# Designing a minibinder against a carboxypeptidase regulatory-like domain-containing protein

The target is a carboxypeptidase regulatory-like domain-containing protein from Bacteroidales.

Target sequence: MKTSKLFTAFLAILGFQTQSCTEVEEAPDEYGCPYTTFKTNGTVQDENGNKIKGAEVNVNINVIIEREDSTGATHNDTIGQFNKASVSDKKGNYEVAMRGDGYGKFYYEVITNKDGYEPDTIRKEVQSKDLEHLKEGTWGTILKNKIDIVLKKK

Starting binder sequence: NFLDYMSKKELRNYLRYNIEKIYKRAKELGLNLSKEQVIENLEMAVKFPKIPEKSKYLYRHLIEELKQ

Predicted starting complex, target first:
């Protein structure tokens, strides 16, 4: 198939790198596929508002679909799961960013641990339409979720 | 493929979101593509040997959505 100038430009729209009309080689597997980067960020503080350094924030994101069973009842199925952790800095800030896949409904579970504090668990169901959308490259979307964490001393 | 697990409504929303991205990216490159041009070029992409099968599967769905 001969590649037209319009089609070459269209491949660039899809996210493929074309140096010339003579060569479209070795595209990475994710080129031309929409992808999601899940960014979760916020602060970790104690009950008095003091910033907490060194808290491990573990973010688990389940991609959810609603299905109807043979009886007509609806239930949520998990079709993807992404998990990553980060550590809060001296200002109490954390950011967990991970490449994922999916759109629609997500179940977030954020577990935070620091020696001397009770573990904290936040569970939150969100829709992609309610998250902040930022552009990343040609096909990427950053879905940003701000989650502030308060730890209780043991 | 996770597209196969989506409800009809979820799939339509996902496909429309991606179609909007195509038009947005085209504008960023200075191109005003018609719906027919997008369909034609997606059909060419589906046949293009170096495009991954995962991407082609998505493009077939986009073509179907655009034709509705």

All structures and effects on binding described here come from computation, and none has been measured.

## Round 1: L29I

The starting design is our template, the sequence to which substitutions are made. L29I changes the branching of a hydrophobic side chain in the binder's first helix. The template has no reliably modeled placement on the target, so we cannot say what L29 touches.

With L29I included, the binder is predicted to track the template closely. Its placement remains uncertain, leaving no contacts to interpret, and we keep L29.

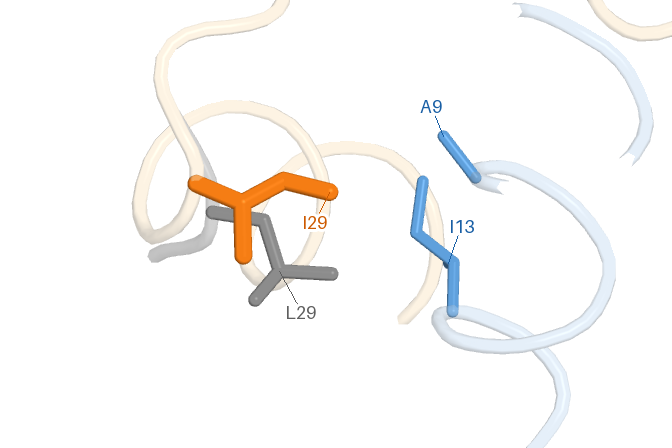
L29I near target A9 and I13, with the old side chain in gray, the new one in orange and target residues in blue. Here and below, any dashes link polar atoms that lie close in one sampled model; the text follows the consensus of the predictions, so the two can differ.

## Round 2: L58F

L58F puts an aromatic ring in the binder's third helix. The contacts of L58 are likewise unknown.

When it comes to this substitution, predicted binding gets far better. The binder now takes a definite position, with F58 against target C33, P34 and W139. Aromatic rings pair well with proline and tryptophan, so this one probably anchors the helix. L58F enters the template.

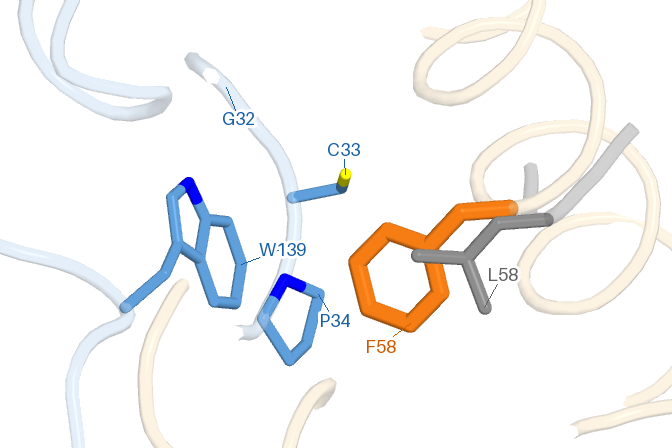
L58F with target G32, C33, P34 and W139.

## Round 3: L31M and A45L

In the template, loop residue L31 only grazes target A9 and I13, while A45, in the second helix, rests against target F7.

Modeled together, L31M and A45L appear to impair binding. M31 makes fuller contact with A9 and I13, and L45 still meets F7. Elsewhere the binder picks up contacts at target L6 and I13, but its K21, I22 and P52 lose target W139, F10 and F16, respectively. The changed side chains may shift the binder, though we cannot tell which is responsible. Neither is kept.

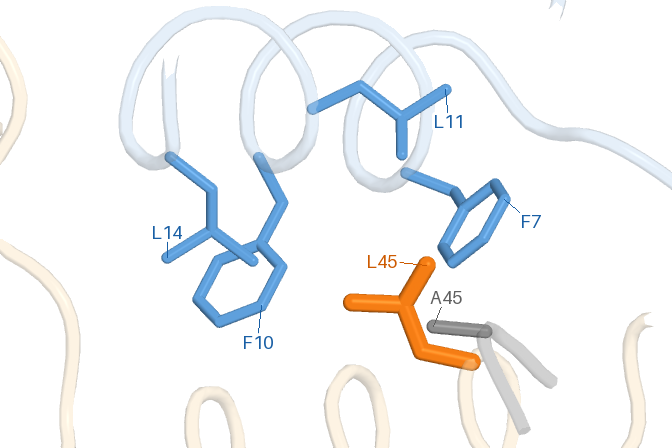
A45L with target F7, F10, L11 and L14.

## Round 4: Y59M

Y59, in the binder's third helix, lies against target L14 and hydrogen-bonds to the backbone of target G32.

On this prediction, Y59M would make binding far weaker. The variant has no dependable placement. Methionine is hydrophobic but has neither the ring nor the hydroxyl of tyrosine, and either loss could matter. Y59 stays.

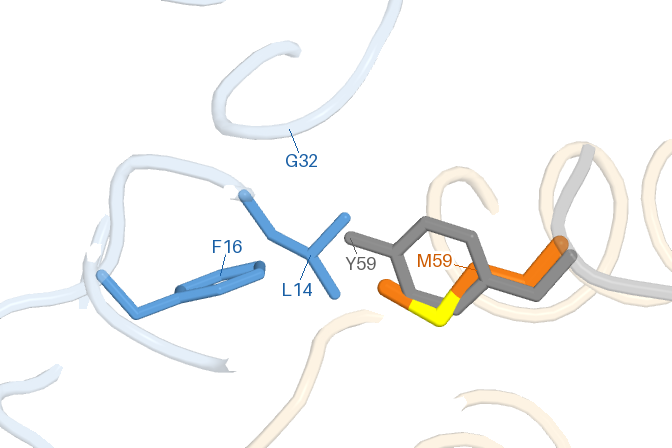
Y59M with target L14, F16 and G32.

## Round 5: A26S and L42K

Both substitutions add polarity. Binder A26, in the first helix, brushes target I13, and L42, in the second, sits against target F10.

With A26S and L42K, predicted binding suffers greatly, and the model can no longer place the binder with confidence. Burying a lysine charge against phenylalanine is a plausible cause, but the serine's effect cannot be separated from it. The template is unchanged.

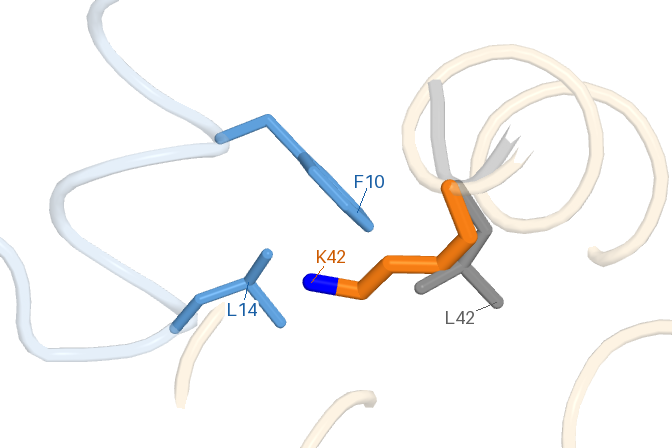
L42K with target F10 and L14, with the variant superimposed on the earlier design's pose.

## Round 6: A45F

We return to binder A45, whose methyl group contacts target F7, and change it alone to phenylalanine.

In our computational screen, A45F is predicted to weaken binding sharply. No reliable arrangement of the complex emerges. Together with the leucine in round 3, this suggests that the position has little room, however hydrophobic its surroundings. We keep alanine.

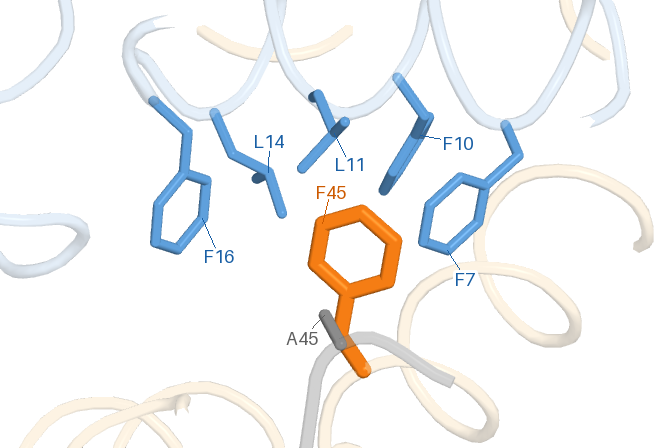
A45F with target F7, F10, L11, L14 and F16.

## Round 7: L33W

L33 lies in the loop after the binder's first helix and touches target F10.

As long as L33W is included, the binder is expected to underperform the template. W33 reaches both F10 and I13 on the target, but binder I22 loses its own contact with F10. The large ring may displace a neighbor, and even the loss of a like-charge pairing between binder K24 and target K135 does not compensate. L33 stays.

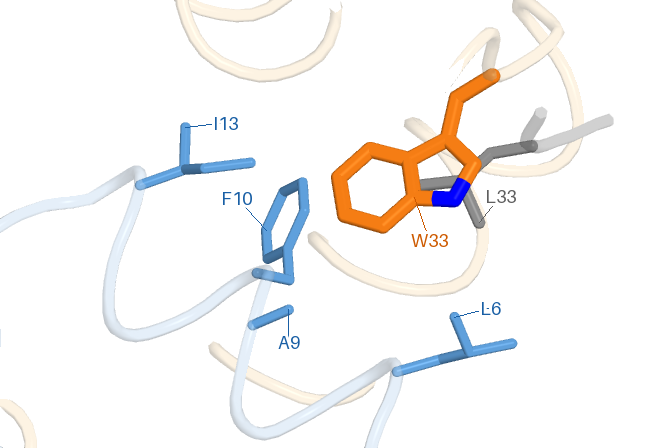
L33W with target L6, A9, F10 and I13.

## Round 8: F48D

F48, in the loop after the binder's second helix, nestles against target F7, L11 and V24.

With F48D, modeled binding gets worse. The aspartate only skims F7 and V24 and misses L11. Binder N41 gains a contact with target L6, while binder K54 loses one with target E30. A short, charged side chain probably covers this hydrophobic patch poorly, and F48 is retained.

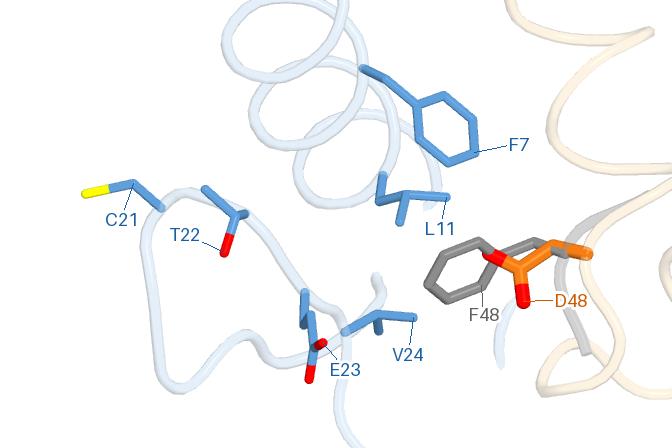
F48D with target F7, L11 and V24 among the surrounding residues.

## Round 9: Y5F

Y5, in the binder's N-terminal loop, contacts target I65, R67 and I79. Y5F removes its hydroxyl.

In the model, this appears to leave binding essentially unaffected. F5 keeps both isoleucines and loses R67, suggesting that the hydroxyl and the arginine contact contribute little. With no clear gain, the template keeps Y5.

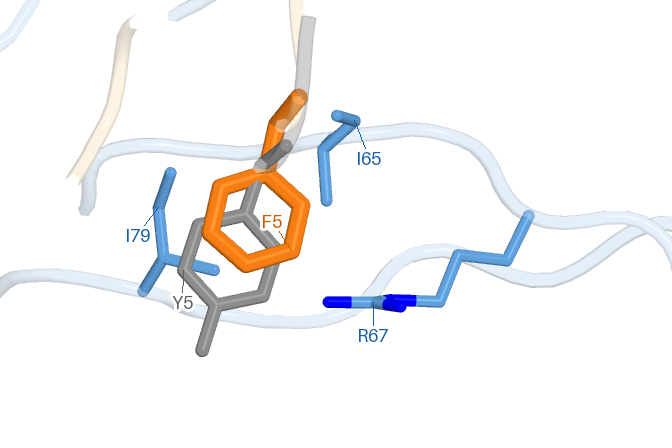
Y5F with target I65, R67 and I79.

## Round 10: S55L

S55, in the binder's third helix, hydrogen-bonds to the backbone of target Y31.

On this prediction, S55L would make binding weaker. Leucine gives up that bond and touches target F16, G32 and C33. Binder K21 gains a hydrogen bond to target T141 but loses target W139, and binder P52 and Y5 lose target F16 and R67, respectively. Leucine may be too bulky to sit so close to the target's loop. It is not adopted.

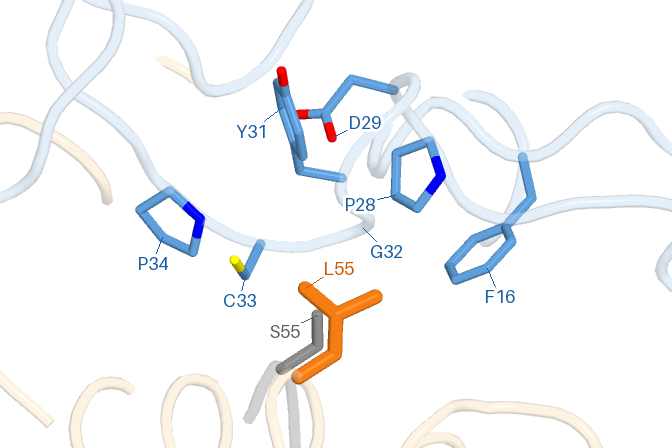
S55L with target F16, Y31, G32 and C33 among the surrounding residues.

## Round 11: E10D and S55A

Both substitutions shorten a binder side chain. E10, in the first helix, has no consistent target contact, and S55 has its hydrogen bond to the backbone of target Y31.

With E10D and S55A, predicted binding improves. D10 meets target G104, and A55 sits against target G32. Binder Y17 now reaches target H133 and T141, and binder K21 hydrogen-bonds to the backbone of target G140. Some contacts go, including binder Y5 with target I65 and R67, and binder I22 with target L14.

Short side chains may allow a closer approach to the target's glycines, but neither substitution can take the credit alone. The serine's hydrogen bond is evidently dispensable here, which points to size as leucine's problem in round 10. Both substitutions enter the template.

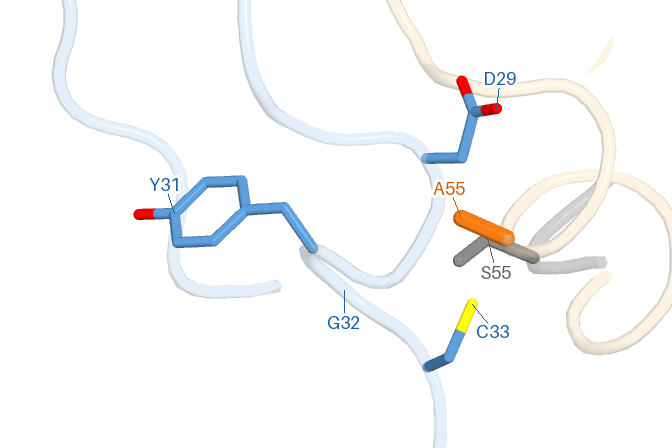
S55A with target D29, Y31, G32 and C33.

## Round 12: F58M

In the current template, binder F58 lies against target P34 and W139.

F58M is predicted to weaken binding greatly. M58 holds P34 but loses W139. Although a few contacts appear elsewhere, binder K21 and R25 lose their hydrogen bonds to the backbone of target G140 and I13, respectively. Since both leucine and methionine fare much worse than phenylalanine, this site seems to need a flat ring as well as hydrophobicity. F58 stays.

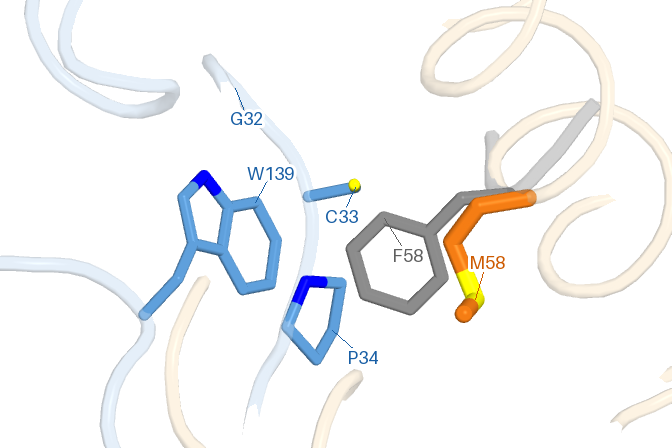
F58M with target G32, C33, P34 and W139.

## Round 13: Y17W

Y17, in the binder's first helix, touches target H133 and T141.

With Y17W included, the binder is expected to outbind the template. W17 keeps both contacts, extends to target L134 and K135, and hydrogen-bonds to T141. Binder Y5 also regains target I65. The larger ring probably covers more of this strand surface while offering its NH as a hydrogen-bond donor. Y17W joins the template.

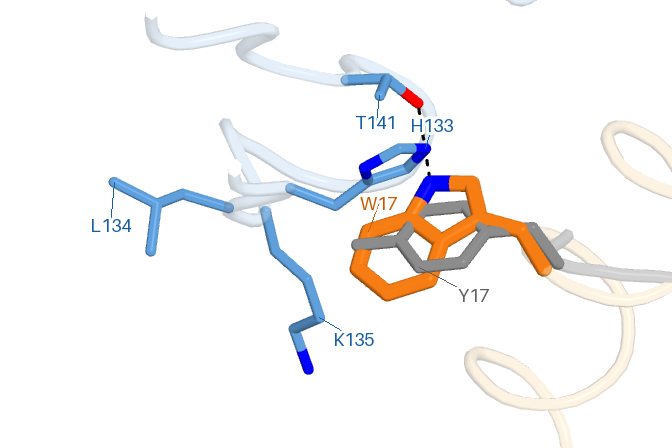
Y17W with target H133, L134, K135 and T141.

## Round 14: Y5N

Binder Y5 now rests on target I65 and I79. Y5N replaces its ring with a small amide.

When it comes to Y5N, computed binding gets far worse. N5 hydrogen-bonds to target R67 and still touches I79, but loses I65. Binder W17 also loses target L134 and its hydrogen bond to T141, and a new salt bridge between binder K54 and target D101 does not make up the difference. Given that phenylalanine is tolerated, the ring against the isoleucines is probably what matters. We keep Y5.

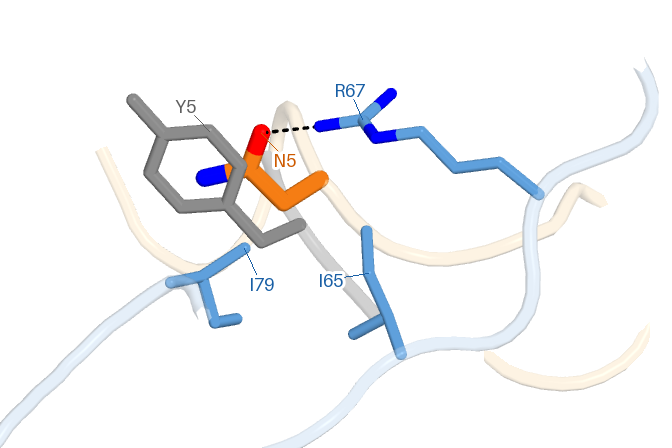
Y5N with target I65, R67 and I79.

## Round 15: M44E

M44, in the binder's second helix, touches target F7.

What is modeled here is M44E, and it appears to leave binding about the same. E44 still contacts F7, although binder Y5 loses target I65. The position may be exposed enough for glutamate's carbons to meet the ring while its charge stays in water. M44 remains.

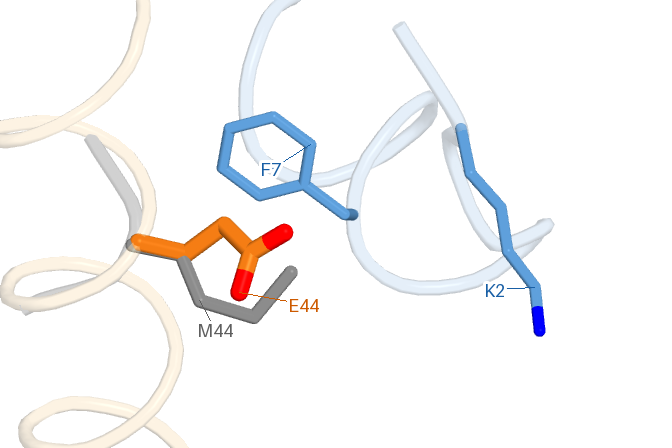
M44E with target K2 and F7.

## Round 16: M44F

Next, the same binder methionine beside target F7 becomes phenylalanine.

On this prediction, M44F would make binding little different. F44 touches F7, and binder F2 gains a contact with target P34. Similar results for methionine, glutamate and phenylalanine suggest a permissive position at the rim of the interface. The template is unchanged.

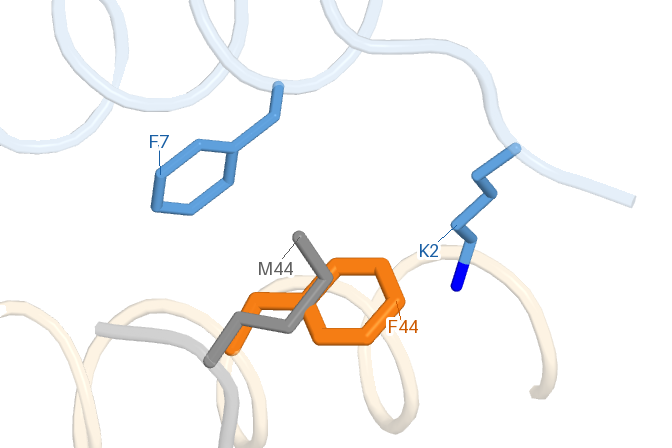
M44F with target K2 and F7.

## Round 17: F2M and N18S

F2, in the binder's N-terminal loop, lies on target D101 and G102. N18, in the first helix, touches target W139.

With F2M and N18S, predicted binding suffers badly. M2 moves to target P34, Y35 and Y103, while S18 still meets W139. Binder Y14 and K21 gain hydrogen bonds to the target backbone, but binder D10, Y14 and W17 lose target G104, Y103 and H133, respectively. The first helix may have settled less favorably, though the contacts do not reveal which substitution is responsible. Neither is kept.

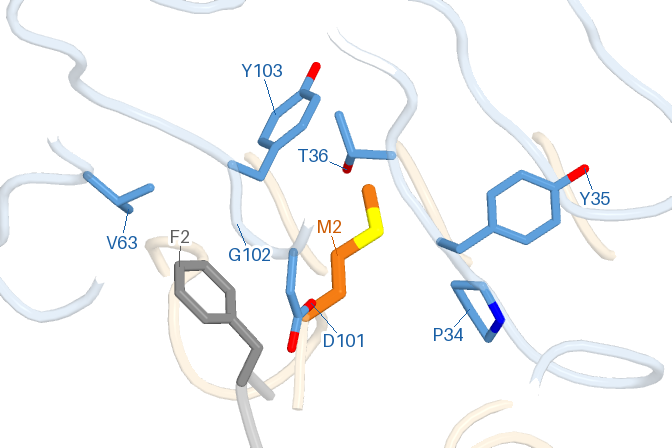
F2M with target P34, Y35, D101, G102 and Y103 among the surrounding residues.

## The final design

The best design carries L58F, E10D, S55A and Y17W. It is predicted to bind far better than the starting design, with a confidently modeled interface.

Final binder sequence: NFLDYMSKKDLRNYLRWNIEKIYKRAKELGLNLSKEQVIENLEMAVKFPKIPEKAKYFYRHLIEELKQ

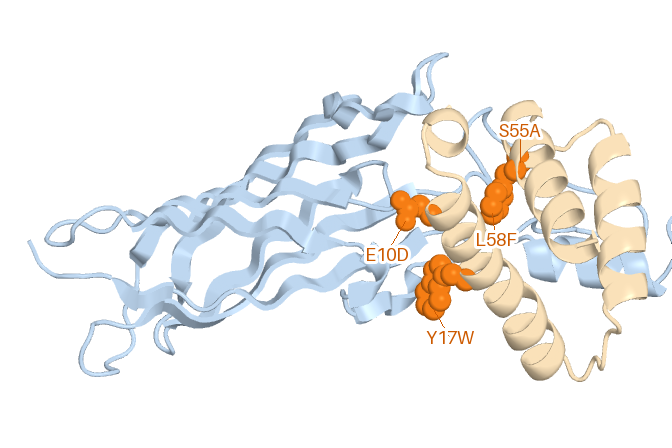
The final complex, with the target in pale blue, the binder in pale orange and side chains that differ from the start as orange spheres.

## What this target wants from a binder

The predictions favor aromatic side chains at several binder positions. F58 against target P34 and W139 has the strongest support. W17 covers target H133, L134 and K135 and hydrogen-bonds to T141. Tyrosine or phenylalanine at position 5 suits target I65 and I79, F48 suits target F7, L11 and V24, and Y59 suits target L14.

They favor small side chains at two apparently tight spots: alanine at binder position 45, beside target F7, and at 55, beside target G32. The gain with A55 is seen only together with D10. Binder L33 and L42 provide hydrophobic cover for target F10, although the evidence for L42 comes from a paired substitution, as does the case for keeping F2 and N18. Position 44 tolerates varied chemistry.

The predictions argue against added bulk at binder positions 33, 45 and 55, charge against the hydrophobic patch at 48 and possibly 42, and loss of the ring at 5, 58 or 59. They favor a new contact mainly when the rest of the interface can stay in place around it.